# Mutating a minibinder against a Dickeya DUF6678 family protein

Target sequence (a DUF6678 family protein from Dickeya, possibly just one domain of it): MNNTKWNEIRQVMVNMPSPPLWKTTALNGYESAPDGEWFYHFNEGGYSDIQYLDVLTNSPEQHAVIGKILSAIHLPGVETPTGYRIFGYADSASSISYL

Starting binder, 94 residues: QSNEALYDSLIRQLDWIIGRRNSKKAKKAVQLVKDLFLAIRDEVISFKSPAAMFSVLEKIIEENLAVVKSIDEEGYKAVLKFLKSVKHRLKEFQ

Predicted complex (target, then binder):
Amino acid sequence: MNNTKWNEIRQVMVNMPSPPLWKTTALNGYESAPDGEWFYHFNEGGYSDIQYLDVLTNSPEQHAVIGKILSAIHLPGVETPTGYRIFGYADSASSISYL
Amino acid sequence: QSNEALYDSLIRQLDWIIGRRNSKKAKKAVQLVKDLFLAIRDEVISFKSPAAMFSVLEKIIEENLAVVKSIDEEGYKAVLKFLKSVKHRLKEFQ
């Protein structure tokens, strides 16, 4: 996924009154702890080694709001039991799912 | 936001930077900065303002840049980017 899409996610989350927690898994397997800091932490070191982002929702209401926001950006990802997973890179040779 | 919460945010940022390095030497170079921050933690979080704390944290990075570079060039470049983040935070508080 390109830097423009990552920056769109970051900007929307920075502007929210109560943004969700996030965590990322890097291509080298490093997993971040859940984090609420979208301005300083999310773009630290750039985006090119992000395998996927997990956006963690904590209520049905937040889940619905976040789902609408992420779908409006048109992101490669899936809905999960805890929120949404946004792909930095394709996992398979098949078609990429979009939110 | 307390000084302790802001300090902990910087430590999480350093852990994130270290975790994303692919080489032991690059991790070691960034780890030096984390170790310096840990050594002065109780002092800096007790300062009366975030600006005072960030000013000291900025200075300790700057004073050790040559040592960081001597350990690893990739780690040094990551520390330079982190230093820009610290300077940005300092400007937000003065």

The site on the target spans strand residues W22, T24 and A26, helical residues H41 and F42, and loops that contribute aromatics (Y30, F39, Y40, Y47), acids (E37, E44, D49) and N28, S32, G45 and G46. The binder meets it with helix 1, the loop that follows, and helix 4. All structures and outcomes here are computed, with each effect coming from a comparison of predicted interfaces and none from measurement.

Each variant is made from the working design, meaning the best one so far, and compared with it.

## The C-terminal end of helix 1

G19R is predicted to bind more weakly. The binder's G19 hydrogen-bonds through its backbone to the target's N28, and with arginine there the model cannot place the binder reliably. Glycine allows a close approach and unusual backbone angles at the end of a helix, and arginine may interfere with either.

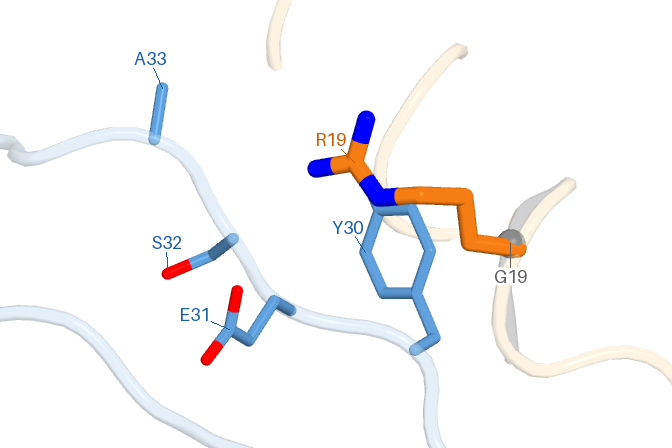
G19R, laid onto the earlier design's pose, near target Y30, E31, S32 and A33, with the old side chain gray, the new one orange and target residues blue. Each close-up shows one of several predicted models, with close polar atoms joined by dashes; the text follows the consensus of the predictions, so the two can differ.

I17V makes no real difference to predicted binding. Both side chains pack against the target's E44, and the variant adds a backbone hydrogen bond from binder R21 to target N28. The slightly smaller valine seems to cover the same ground, but with no gain, I17 stays.

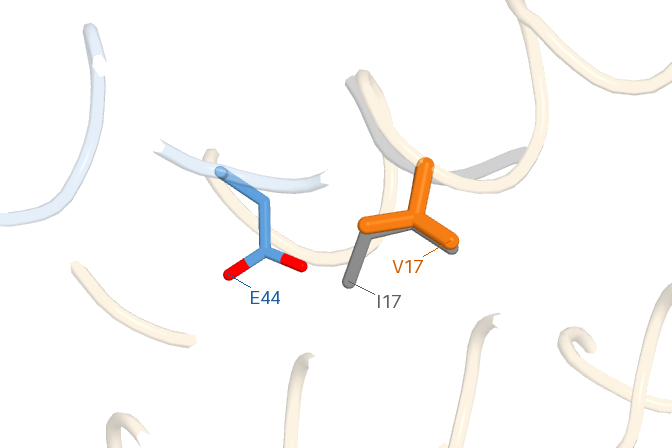
I17V beside target E44.

R20W is expected to hurt badly. The binder's R20 forms a salt bridge with target D49 and hydrogen-bonds to the backbone of E44 and G46, while the tryptophan variant has no trustworthy pose. A rigid, neutral ring system is probably a poor substitute where an acid and backbone carbonyls call for a charged hydrogen-bond donor.

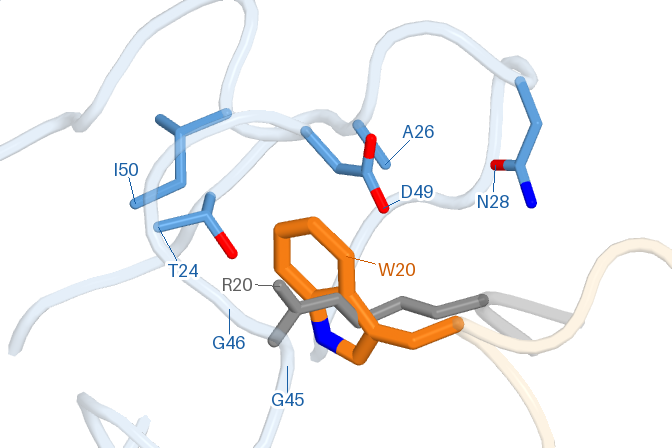
R20W among target T24, A26, N28, G45, G46, D49 and I50.

## Helix 4 and the turn out of helix 1

With E92K, the binder is predicted to bind more tightly. Its E92 hydrogen-bonds to the target's Y40, whereas lysine only grazes that ring, so direct contacts do not explain the gain. One possibility is that trading a negative charge for a positive one suits a site with several acidic residues. E92K goes into the working design.

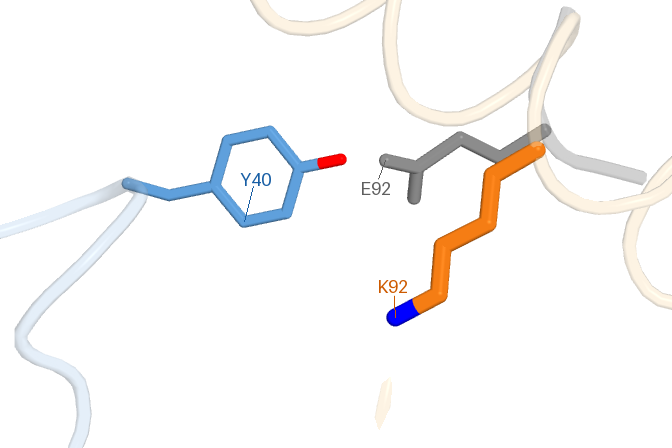
E92K next to target Y40.

R20F is predicted to bind far more weakly. In place of the arginine's bonds to target E44, G46 and D49, there is no dependable docking at all. Phenylalanine is smaller than tryptophan but has neither a charge nor a side-chain donor, which suggests that the tryptophan's size was not the whole problem.

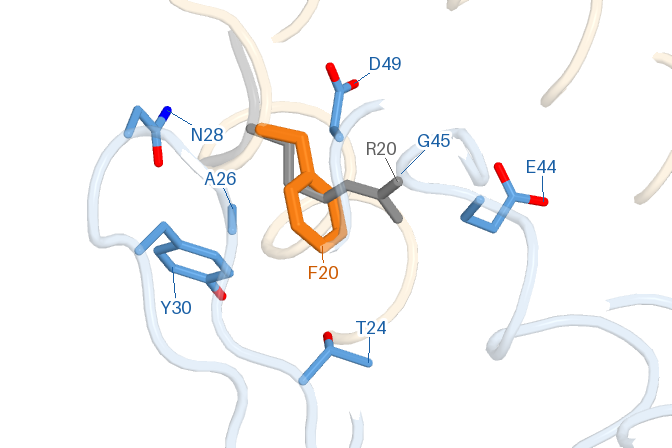
R20F with target T24, A26, N28, Y30, E44, G45 and D49.

R21P, in the binder's loop after helix 1, is expected to hurt. Arginine and proline both merely brush target N28. The variant even gains hydrogen bonds, from binder Q13 to the backbone of target Y40 and from the backbones of binder D15 and R20 to target Y30 and N28, respectively. The contacts leave the result unexplained, though proline may strain the turn, and it also removes a positive charge.

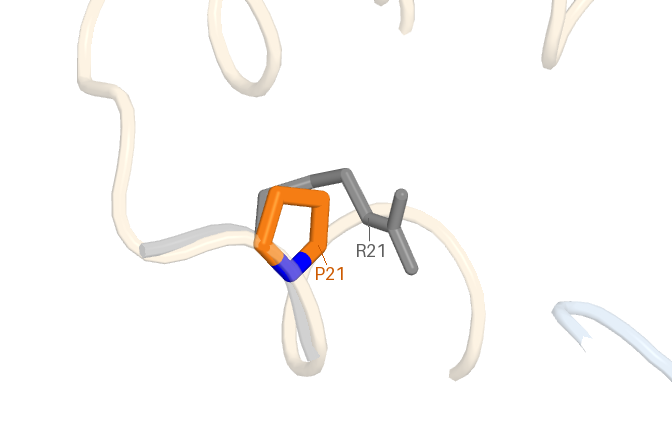
R21P, with no target residue close enough to be drawn.

F82I brings a large drop in predicted binding. F82, on binder helix 4, only skims target E44, and isoleucine makes no consistent target contact, although binder R20 gains a hydrogen bond to the backbone of target G45. Losing so light a touch hardly accounts for the effect. The ring may instead support the packing that holds the binder's helices in position.

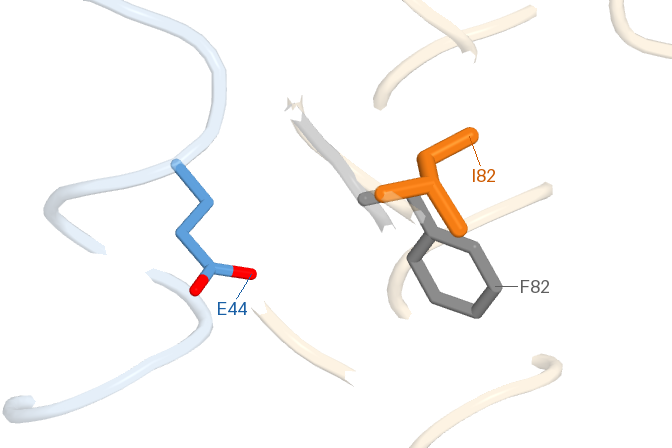
F82I near target E44.

F82R is also expected to hurt a great deal. The phenylalanine's faint contact with target E44 gives way to a complex the model cannot settle on. Arginine might look like a natural partner for that glutamate, but both replacements fit the idea that this position needs a large hydrophobic ring for structural reasons.

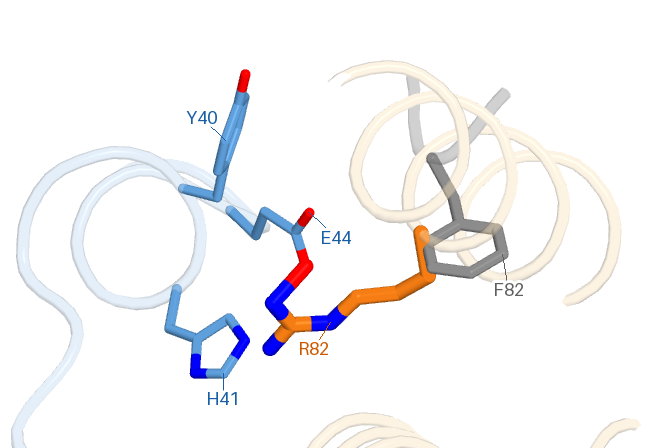
F82R with target Y40, H41 and E44.

For R20Q, the prediction is much weaker binding. Glutamine can donate hydrogen bonds, but it is shorter than arginine and cannot form the salt bridge with target D49, and again no reliable pose emerges. Taken with the aromatic variants, this suggests that the position depends on arginine's combination of reach, charge and hydrogen bonding.

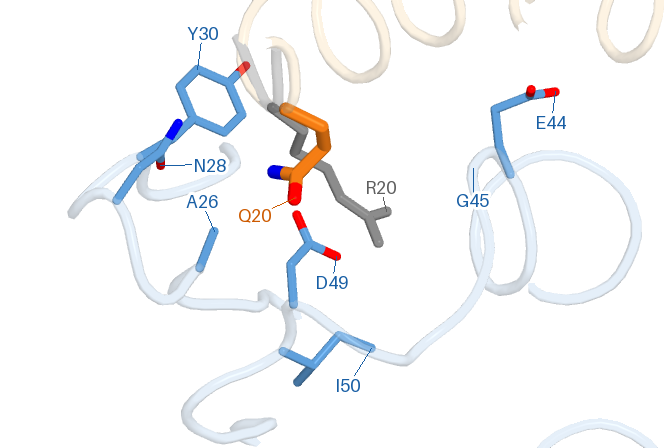
R20Q, laid onto the earlier design's pose, with target A26, N28, Y30, E44, G45, D49 and I50.

## Around the target's aromatic residues

Q13F is expected to hurt severely. The binder's Q13 lies against target H41 and E44 and hydrogen-bonds to E44, while the phenylalanine variant cannot be docked with confidence. The ring removes a polar partner for the glutamate and may also be too broad for the space.

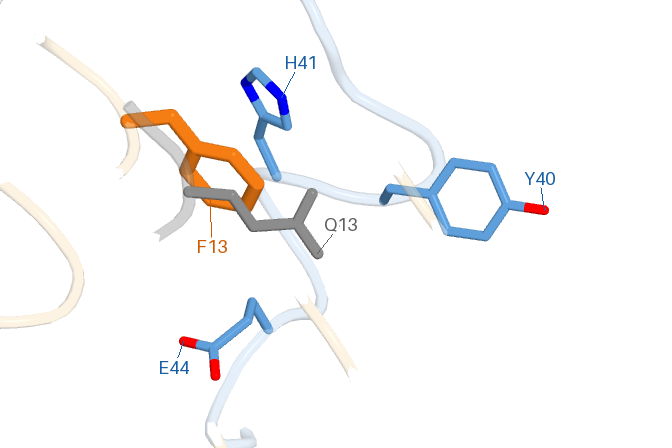
Q13F beside target Y40, H41 and E44.

The G19Y variant is predicted to bind far more weakly. As with arginine here, the model loses its clear pose, in which the glycine backbone bonds to target N28. Since a flexible charged side chain and an aromatic one both do harm, limited room or backbone geometry is a likelier cause than any particular chemistry.

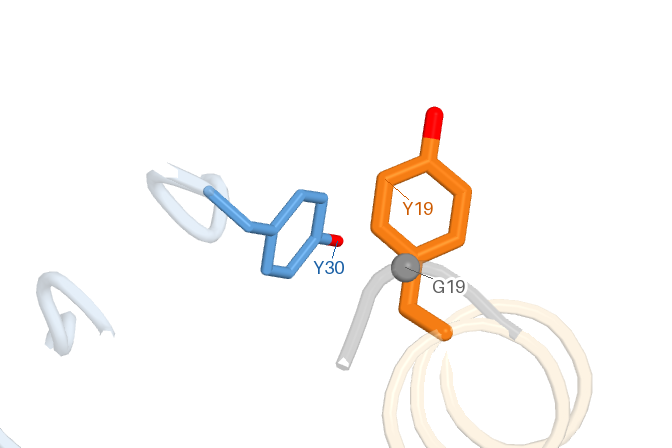
G19Y near target Y30.

H88Y weakens predicted binding. The binder's H88 rests against target F39 and Y40 and hydrogen-bonds to Y40, and tyrosine keeps the packing but loses that bond. The larger ring, with its polar group farther out, may fit less comfortably against this aromatic pair.

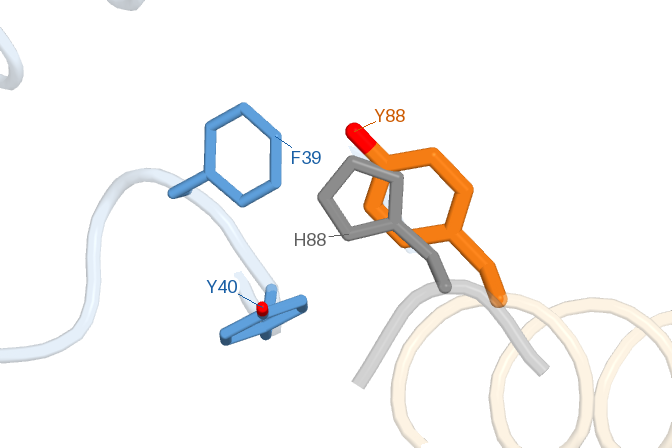
H88Y against target F39 and Y40.

## The middle of helix 1 and the Y40 patch

S9N is predicted to bind more tightly. The binder's S9 hydrogen-bonds to target H41 through both side chain and backbone. Asparagine keeps those bonds and also reaches target E37, although binder Q13 stops packing on E44. The longer amide can both donate and accept, which plausibly lets it bridge the histidine and the acid. S9N joins E92K in the working design.

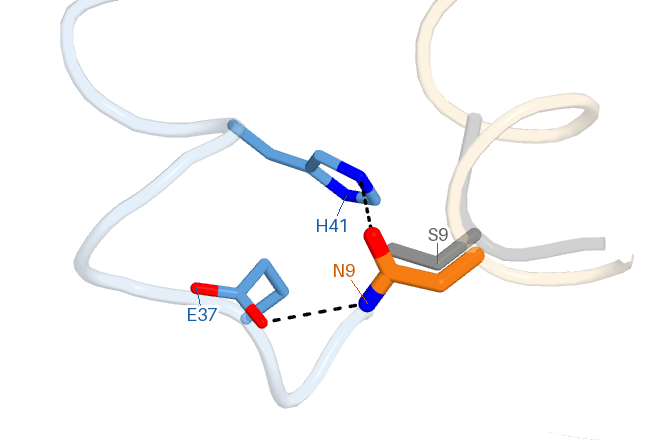
S9N with target E37 and H41.

W16Y is expected to help. In the working design at this point, binder W16 packs on target W22, T24, Y30, S32 and E44 and hydrogen-bonds to the backbone of H41. Tyrosine gives up the H41 bond and exchanges packing on T24 for a hydrogen bond to it, while keeping the other contacts.

The neighbours shift too: binder R20 now packs on target Y30 and D49, and the backbone of binder R21 bonds to N28. The slimmer ring may let this end of the helix sit closer, with its hydroxyl well matched to the threonine. W16Y is carried forward.

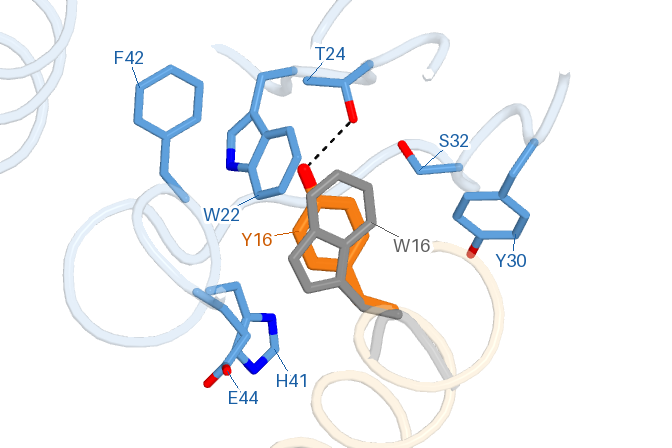
W16Y among target W22, T24, Y30, S32, H41, F42 and E44.

Predicted binding gets weaker with Q13S. Glutamine packs on target H41 and hydrogen-bonds to E44, while serine hydrogen-bonds to both but loses the packing. Elsewhere, binder N9 gains packing on H41, R20 a bond to the backbone of G45, and S85 a bond to E44. These additions do not compensate, perhaps because serine is too short to fill glutamine's place.

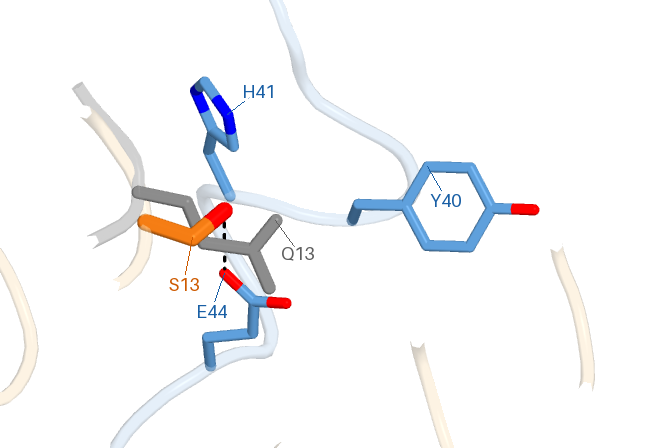
Q13S with target Y40, H41 and E44.

Q13N, which shortens the side chain by just one methylene, is predicted to bind far more weakly. Asparagine still packs on target H41 and bonds to E44, so the visible changes are elsewhere. Binder Y16 loses its packing on E44, and R20 loses its bond to the E44 backbone and its packing on D49. Both move toward target G45.

A shorter amide may keep its contacts only by pulling the interface out of alignment. With the serine and phenylalanine results, this points to a need for glutamine's particular length and polarity.

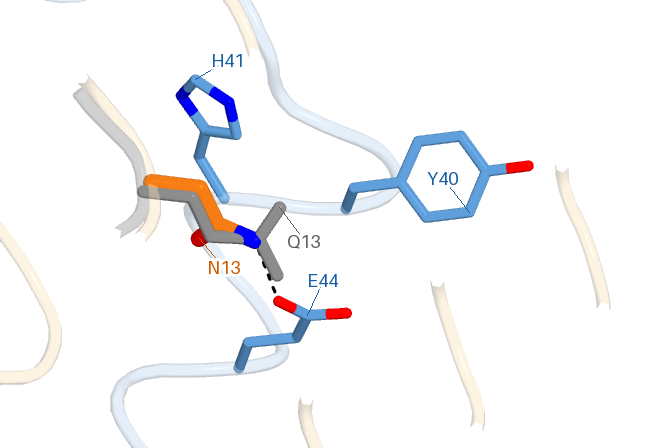
Q13N with target Y40, H41 and E44.

H88M leaves predicted binding about where it was. Methionine packs on target F39 but loses the histidine's packing and hydrogen bond with Y40, while binder Q13 gains a bond to the Y40 backbone. The histidine's bond is therefore apparently dispensable, and its loss alone is unlikely to explain H88Y. A flexible side chain may simply adapt better than tyrosine does. The working design keeps H88.

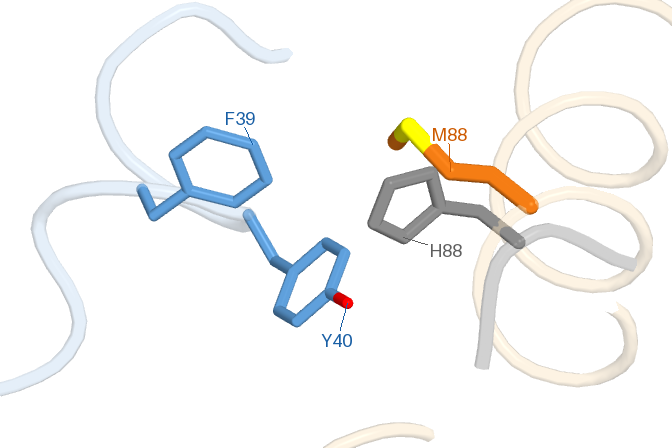
H88M against target F39 and Y40.

N9L is expected to hurt. Leucine is close to asparagine in size, packs on target E37 and H41, and retains the backbone bond to H41, but its side chain cannot hydrogen-bond to either. This supports the inference that the benefit of asparagine comes from its polar group more than from added bulk.

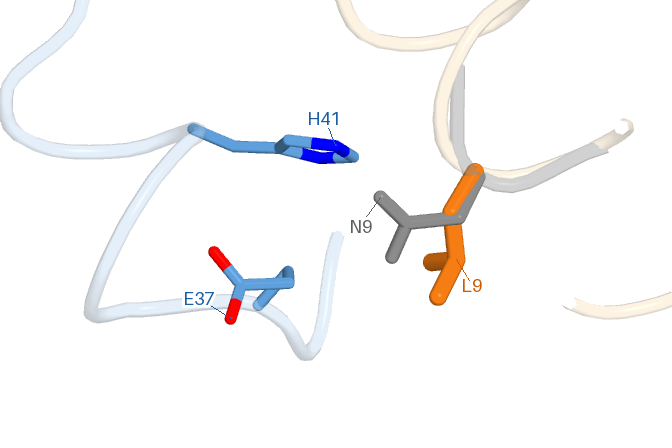
N9L with target E37 and H41.

## The interface as a whole

The best design carries S9N+W16Y+E92K. It has a confidently modelled interface and is predicted to bind far more tightly than the starting binder.

Its sequence: QSNEALYDNLIRQLDYIIGRRNSKKAKKAVQLVKDLFLAIRDEVISFKSPAAMFSVLEKIIEENLAVVKSIDEEGYKAVLKFLKSVKHRLKKFQ

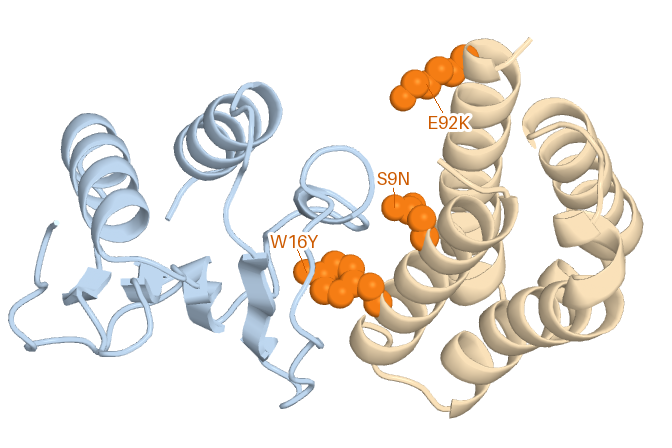
The whole final complex, with the target pale blue, the binder pale orange and the side chains that differ from the start shown as orange spheres.

The predictions favor an interface carried mainly by binder helix 1. Position 9 suits an asparagine that bonds to target E37 and H41, and position 13 a glutamine long enough to lie on H41 while bonding to E44. At 16, tyrosine is preferred to tryptophan, packing among target W22, Y30, S32 and E44 and bonding to T24. Position 17 accepts isoleucine or valine against E44. Glycine at 19 and arginine at 20 look especially hard to replace, with the arginine engaging target D49 and the backbone of E44 and G46. Binder G19, R21 and N22 all bond to target N28.

On helix 4, binder S85, H88 and R89 cover target Y40, with histidine or methionine at 88 resting on F39. The predictions also favor phenylalanine at 82 and lysine over glutamate at 92, even though neither makes much direct contact.

They argue against large side chains at 19, neutral replacements at 20, shorter or aromatic side chains at 13, leucine at 9, proline at 21, tyrosine at 88, and isoleucine or arginine at 82. In these models, the target rewards polar groups placed at just the right distance, and extra hydrogen bonds alone do not make a better design.